The target is the AraC-type DNA-binding protein from Paenibacillus: MLMTLMRETGLLQEESASVPGGNVPESPAMLRAKKYLDHHYKDRITLDTLQDISGISKFHLIRMFTETYHLAPHAYQNLLRINYAKEQLLQGKTSADVAAESGFYDQSHFTRAFAGCVGTTPLRYAKAASS
The binder is a 64-residue minibinder, and its starting sequence was the first baseline: PPPKYSPEELREQMRAFAKLMKAYEANKGKGGSEELEQELEYYLYVFFANGISPDEIEEFLKKN

Co-folded model of the target and the binder:
Amino acid sequence: MLMTLMRETGLLQEESASVPGGNVPESPAMLRAKKYLDHHYKDRITLDTLQDISGISKFHLIRMFTETYHLAPHAYQNLLRINYAKEQLLQGKTSADVAAESGFYDQSHFTRAFAGCVGTTPLRYAKAASS
Amino acid sequence: PPPKYSPEELREQMRAFAKLMKAYEANKGKGGSEELEQELEYYLYVFFANGISPDEIEEFLKKN
């Protein structure tokens, strides 16, 4: 589900400068915010931290990030966490362990985010993948 | 996709958002809540989809 969205936003990386009705080009401020998320997604990342990294107020940051990447910053962070979680589940780790190792606050939050991103529960995903 | 609101509904959502922003500011020095930040972020996403600018939100918060 979100991997399909990331495939569509891959057009952003190659086409965004040439598609006038589409996406906002990646600014240096947005690239700083995205790279920080890429490298720190398992940690708690506050809006104030992203504001400091980007040099843009949190409200403008959220608007610009969403226009550039088609996801709000927290949704992008959760996508990264879920991609990591999918790999850990394939290795046979439990949902509780994976939730904690992926940086989710608790298992309920993890399960909701995982189902929203992947389209199935962590348990069902792990069972299907172990086949 | 984000919900579309009438002007009256948007005002009500902005009042709710202002209350959450106050709770967020009061608690962020104590570690804050990641879930609260994600909720605030979703409100902002919906506001932007309904044509409200970052500057309009800041002005609303100054008055509320």
Structures and effects alike were computed, by comparing modelled interfaces, and nothing here was measured.

The likely effect of mutating Glu37 to Tyr and Glu58 to Lys together was that binding would get much weaker. In the baseline, Glu37 on helix 2 formed a salt bridge with the target's Arg44, lay against Thr46 and Leu47, and hydrogen-bonded to the backbone of Leu47. Glu58 on helix 3 rested on the target's Phe59. The model could not settle on a placement for either new side chain. Tyr carries no charge to pair with Arg44, which may have contributed, but the two mutations were not separated. The baseline stayed as it was.

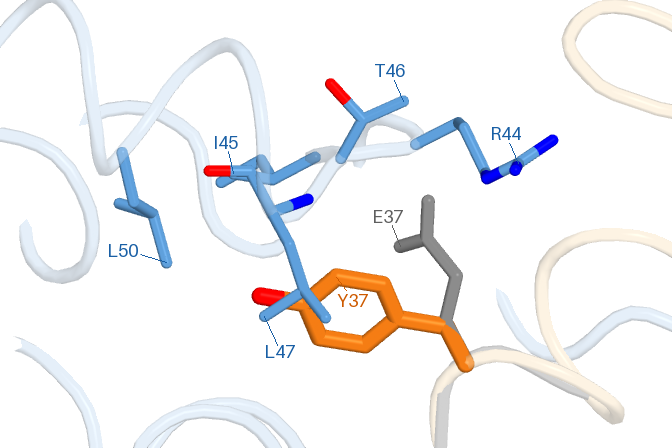
Close-up of Glu37 to Tyr, the variant laid onto the earlier design's pose, with the old side chain in gray, the new one in orange and target residues, including Arg44, Thr46 and Leu47, in blue. Each close-up shows one of several predicted models, with close polar atoms joined by dashes; the description keeps to bonds found in a majority of the models.

Entry note: the Ala26 to Lys variant was predicted to bind the target about as tightly as the baseline. Residue 26 sits on helix 1, and neither Ala nor Lys made a steady contact with the target. The salt bridge between Glu37 and the target's Arg44 was absent from this model, yet the prediction hardly moved. A position this far from the target probably has little direct say in binding. The baseline was kept.

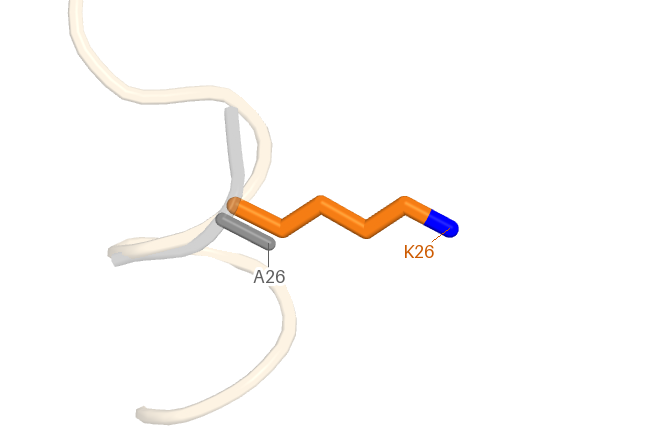
Close-up of Ala26 to Lys, the old binder laid onto the new pose, with no target residue close enough to be drawn.

Tagged Pro54 to Arg with Glu58 to Arg; the binder was now predicted to bind the target far less readily. Pro54, on helix 3, had nestled against the target's Phe59, His60 and Arg63, while Glu58 lay on Phe59. Neither Arg could be placed with confidence. Swapping a compact, nonpolar Pro for a long, charged side chain may have upset the packing, though Glu58 changed too and could share the blame. The baseline did not change.

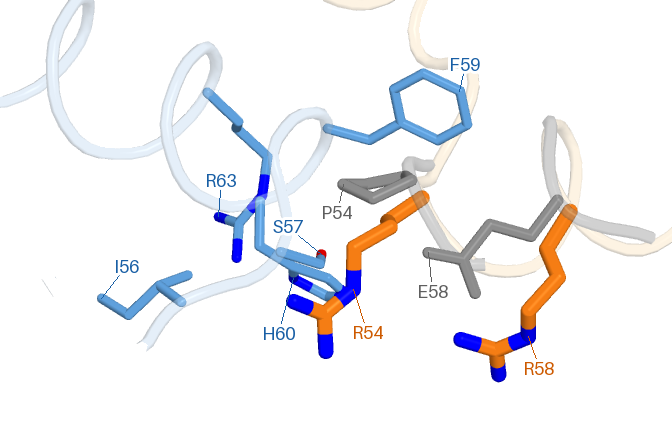
Close-up of Pro54 to Arg and Glu58 to Arg, the variant laid onto the earlier design's pose, with the target's Phe59, His60 and Arg63 among the residues drawn.

A change was made to the binder: Pro1 to Ser with Ser33 to Glu. The predicted outcome for binding was a plain improvement. Residue 1 had no steady contact before or after. At the start of helix 2, Ser33 had only just reached the target's Arg44, whereas Glu33 formed a salt bridge with it. Glu37 gave up its own salt bridge to Arg44 and gained a hydrogen bond to His74, and Glu34 no longer lay against Arg44. The new pairing of opposite charges is the likeliest reason, though the mutations were made together. This variant became the baseline.

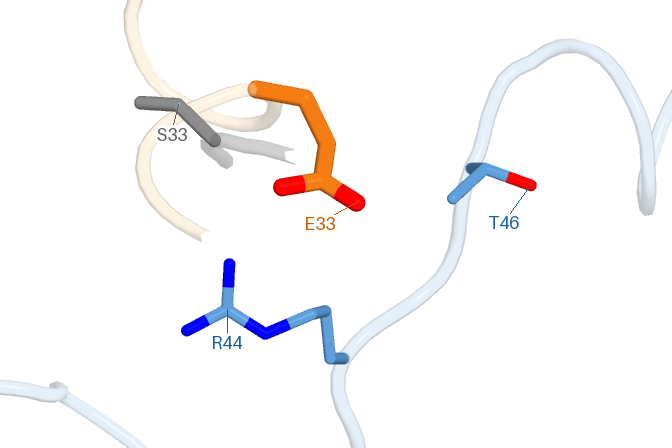
Close-up of Ser33 to Glu, with the target's Arg44 and Thr46 drawn.

My guess, going by the model, was that Glu41 to Tyr weakens binding. Glu41, midway along helix 2, had lain against the target's Ile62, Ala72 and His74, with its side chain hydrogen-bonded to the backbone of His74. Tyr41 covered the same three residues plus Pro73, but without that hydrogen bond. The binder also shifted, and Glu37 lost its bond to the backbone of Leu47. The extra aromatic surface apparently did not make up for the lost polar contacts. The previous baseline was retained.

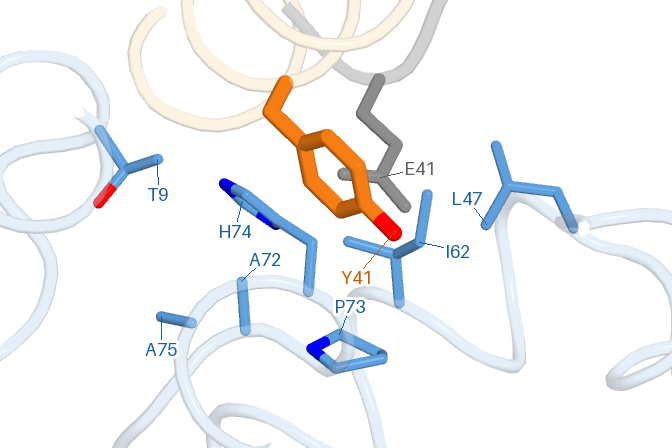
Close-up of Glu41 to Tyr, with the target's Ile62, Ala72, Pro73 and His74 among the residues drawn.

The likely effect of Glu41 to Thr plus Phe48 to Trp was that binding would get much weaker. Thr41 only grazed the target's Ile62 and Ala72 and made no hydrogen bond to His74. Further along helix 2, Phe48 had been packed against Ile62 and Arg63, while Trp48 kept only Arg63. Thr is probably too short to do the work of Glu41, but the model does not say how the loss divides between the two mutations. The baseline stood.

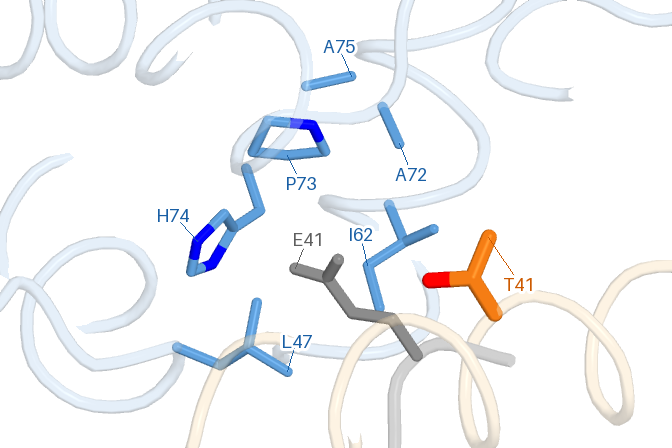
Close-up of Glu41 to Thr, with the target's Ile62, Ala72, Pro73 and His74 among the residues drawn.

Entry note: the Phe17 to Trp variant was predicted to bind the target less tightly than the baseline. On helix 1, Phe17 and its Trp replacement both stacked against the target's Phe59. Around them the pose shifted: Met21 came away from Phe59, and Glu37 lost its contacts with Leu47. Glu37 did regain a salt bridge to Arg44, Gln38 hydrogen-bonded to Asn78, and Tyr45 reached Thr66. Trp's larger ring may not fit here without moving its neighbors. The baseline carried on.

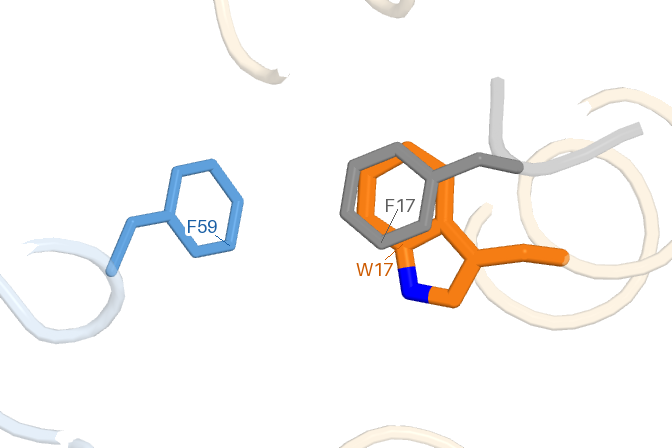
Close-up of Phe17 to Trp, with the target's Phe59 drawn.

Tagged Glu34 to Tyr with Leu44 to Phe; the binder was now predicted to bind the target far less readily. Glu34 on helix 2 had formed a salt bridge with the target's Arg81. Tyr34 lay on Arg44 and His74 and hydrogen-bonded to Asn78 and Arg81. Phe44 still covered Phe59 and Ile62, as Leu44 had, but the binder's Phe17 and Met21 both lost Phe59. Added bulk at position 44 may have crowded them out, though the pair of mutations leaves that open. The baseline was unchanged.

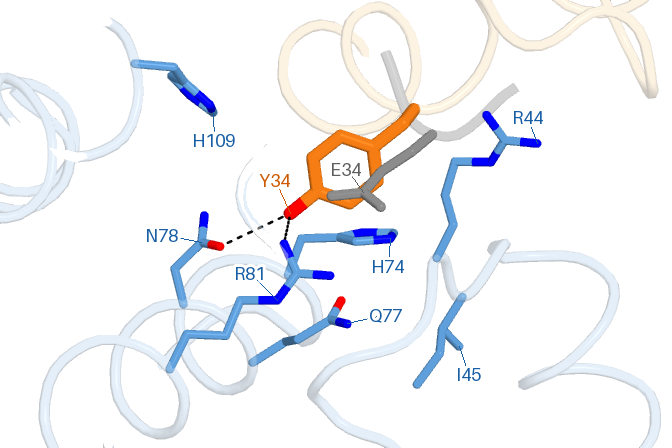
Close-up of Glu34 to Tyr, with the target's Arg44, His74, Asn78 and Arg81 among the residues drawn.

A change was made to the binder: Glu41 to Asp with Glu58 to Arg. The predicted outcome for binding was a steep decline. Neither new side chain had a placement the model could trust, so the old contacts, Glu41 with Ile62, Ala72 and His74 and Glu58 with Phe59, could not be traced into the variant. Asp keeps the charge of Glu but is shorter, and may fall short of His74. Arg58 reverses a charge, and either mutation could be responsible. The baseline remained.

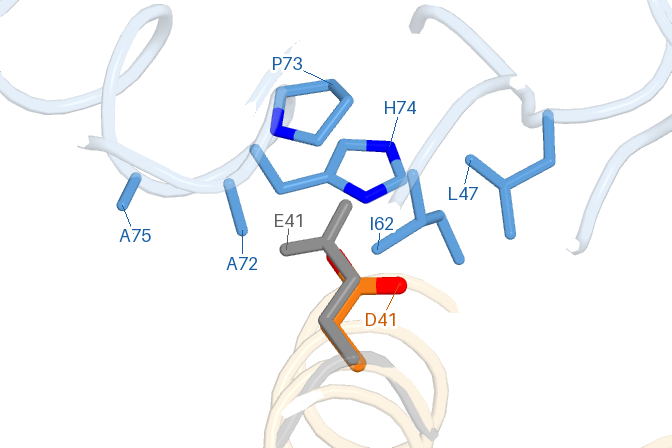
Close-up of Glu41 to Asp, with the target's Ile62, Ala72 and His74 among the residues drawn.

My guess, again from the model, was that Lys28 to Tyr weakens binding severely. In the loop between helices 1 and 2, Lys28 had formed a salt bridge with the target's Asp48, despite lying near the like-charged Lys58. Tyr28 lay against Ile45, Thr46, Leu47 and His74, its side chain bonded to the backbone of His74 and its own backbone to Arg44. The whole pose was different. More contacts did not mean a better prediction, perhaps because Tyr has no positive charge to offer Asp48. The baseline was not replaced.

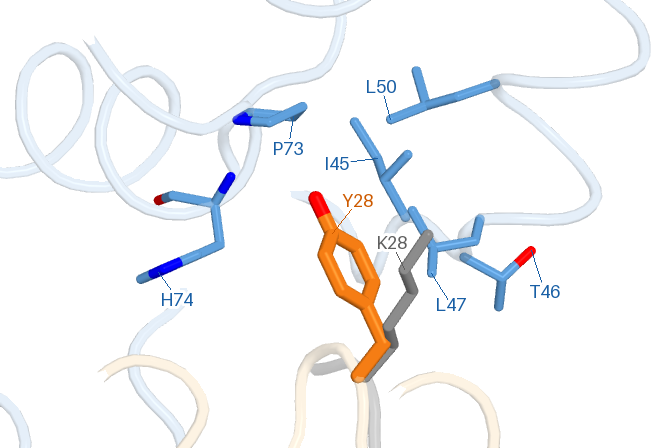
Close-up of Lys28 to Tyr, the old binder laid onto the new pose, with the target's Ile45, Thr46, Leu47 and His74 among the residues drawn.

The likely effect of Tyr24 to Thr with Asp55 to Tyr was that binding would get neither stronger nor weaker. Tyr24 on helix 1 had only skimmed the target's Leu47 and Lys58, and Thr24 touched nothing steadily. On helix 3, Asp55 had hydrogen-bonded to His60, a bond Tyr55 did not make. Phe48 also lost Ile62, while Glu34 gained Arg44 and the backbone of Ile45, and Glu35 gained His109. Those gains may have offset the losses. The baseline was kept.

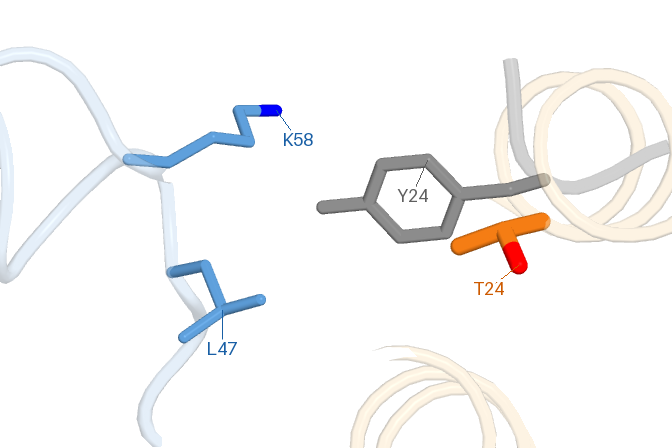
Close-up of Tyr24 to Thr, with the target's Leu47 and Lys58 drawn.

Entry note: the Pro54 to His variant was predicted to bind the target far less tightly than the baseline. His54 held on to the target's Phe59 but lost His60 and Arg63. With the pose shifted, Phe48 no longer met Ile62 and Asp55 no longer bonded to His60. The more polar His seems a poor stand-in for compact Pro, here with no second mutation to confuse matters. The baseline stayed in place.

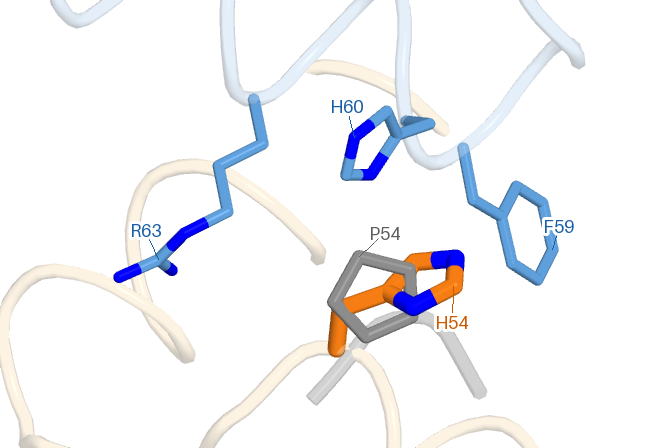
Close-up of Pro54 to His, with the target's Phe59, His60 and Arg63 drawn.

Tagged Glu33 to Tyr; the binder was now predicted to bind the target less readily. Glu33 had held the target's Arg44 in a salt bridge. Tyr33 lay against Arg44 and Thr46 instead. Contact with Arg44 survived, but the negative charge did not, and that charge is probably what suits this spot. The baseline kept Glu33.

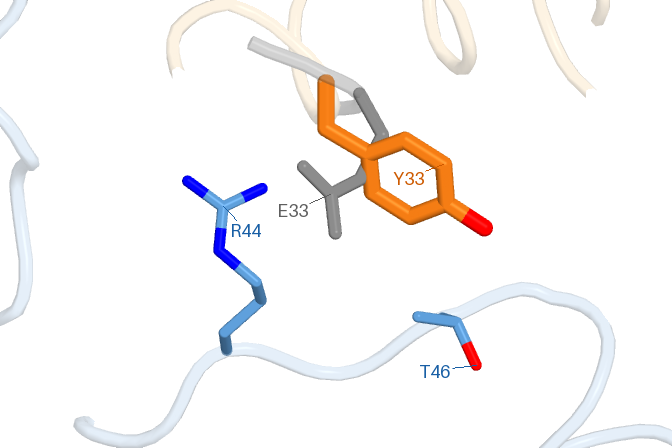
Close-up of Glu33 to Tyr, the old binder laid onto the new pose, with the target's Arg44 and Thr46 drawn.

A change was made to the binder: Glu35 to Asp. The predicted outcome for binding was a decline. Glu35 on helix 2 had come only marginally close to the target's His109, and the shorter Asp35 had no steady contact at all. So small a loss does not really explain the result. The baseline was left alone.

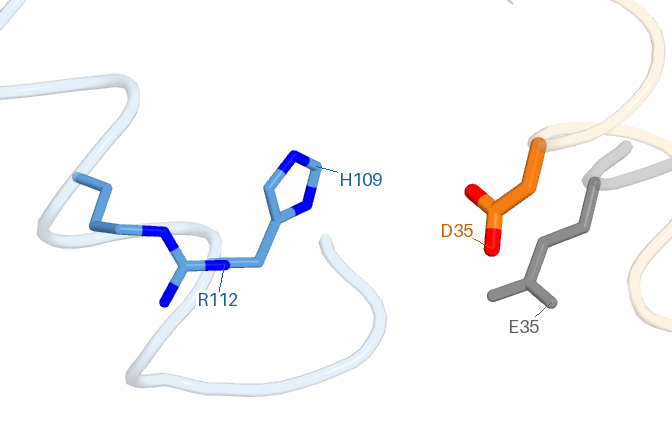
Close-up of Glu35 to Asp, with the target's His109 and Arg112 drawn.

My guess, as modelled, was that Leu44 to Tyr weakens binding by a wide margin. Tyr44 still covered the target's Phe59 and Ile62, just as Leu44 had, and Gln38 gained a hydrogen bond to Asn78. Phe17, however, lost its contact with Phe59. The larger, more polar Tyr may have disturbed the greasy cluster around that residue. The baseline held.

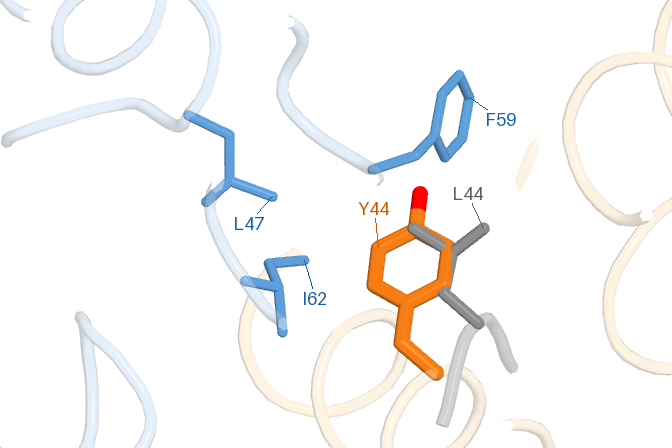
Close-up of Leu44 to Tyr, with the target's Leu47, Phe59 and Ile62 drawn.

The likely effect of Tyr45 to Met was that binding would get stronger. Tyr45, on helix 2, had no steady contact with the target in the baseline, whereas Met45 packed against Thr66. A flexible, nonpolar side chain may simply settle here more easily than a rigid ring. This variant became the new baseline.

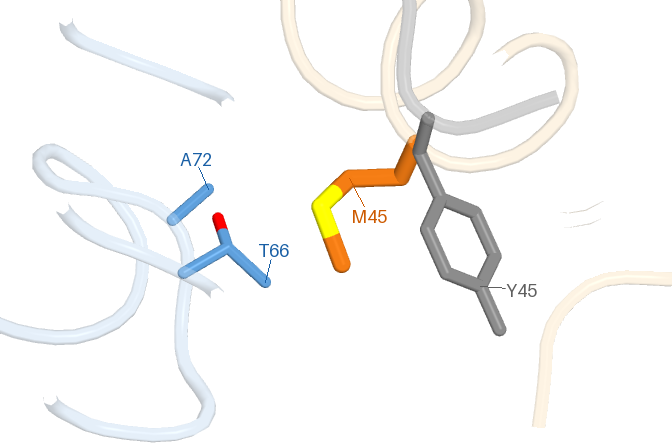
Close-up of Tyr45 to Met, with the target's Thr66 and Ala72 drawn.

Entry note: the Glu34 to Ile variant was predicted to bind the target more tightly than the baseline. Ile34 gave up the salt bridge with the target's Arg81 and lay against Arg44, Thr46 and His74. The pose shifted, and Glu33 came near the like-charged Asp48. Nonpolar packing at this spot was apparently worth more than the charge pair. This variant was carried forward.

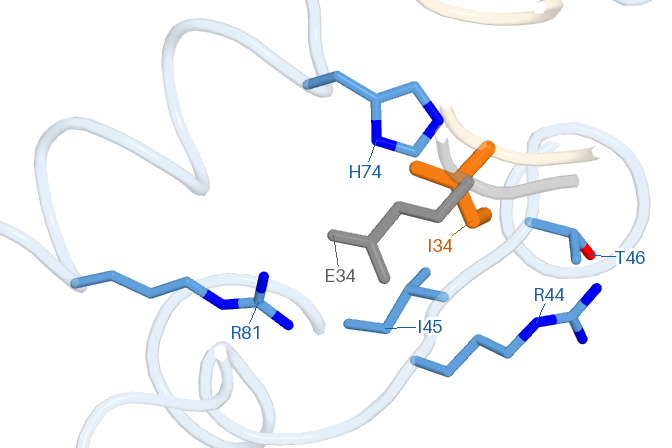
Close-up of Glu34 to Ile, with the target's Arg44, Thr46, His74 and Arg81 among the residues drawn.

That last variant was the best overall, predicted to bind far better than the starting design. It carries Pro1 to Ser, Ser33 to Glu, Glu34 to Ile and Tyr45 to Met: SPPKYSPEELREQMRAFAKLMKAYEANKGKGGEIELEQELEYYLMVFFANGISPDEIEEFLKKN

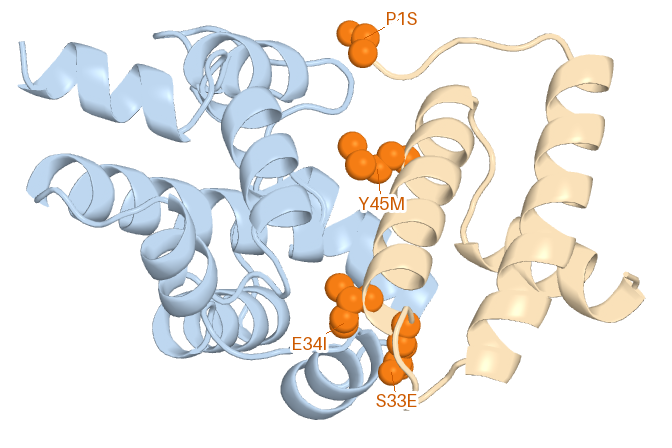
The whole final complex, with the target in pale blue, the binder in pale orange and the side chains that differ from the start as orange spheres.

The predictions favor a binder that gathers nonpolar side chains around the target's Phe59. Phe17, Met21, Leu44, Pro54, Ile57 and Leu61 all meet there, and Phe17, Leu44 and Pro54 each fared worse when replaced alone. Larger aromatics at 17 and 44 are best avoided, as is His at 54. Arg at 54 also looked poor, but only alongside a change at Glu58, which was never tested by itself.

Along helix 2, position 33 favors a negative charge facing Arg44, position 34 a branched nonpolar side chain, and position 45 a flexible nonpolar one. Glu41 appears to suit its place beside Ile62, Ala72 and His74: Tyr was worse there, and Thr and Asp fared badly in company with other mutations. Keeping Glu35 is also favored, for reasons the contacts leave unclear. In the loop, Lys28 facing Asp48 is preferred to Tyr.

Glu37 and Phe48 probably matter too, but they were changed only in combination. Position 26 tolerated Lys, and the joint change at 24 and 55 made little difference. Above all, extra contacts alone were a poor guide: several variants gained them and were still predicted to bind less well.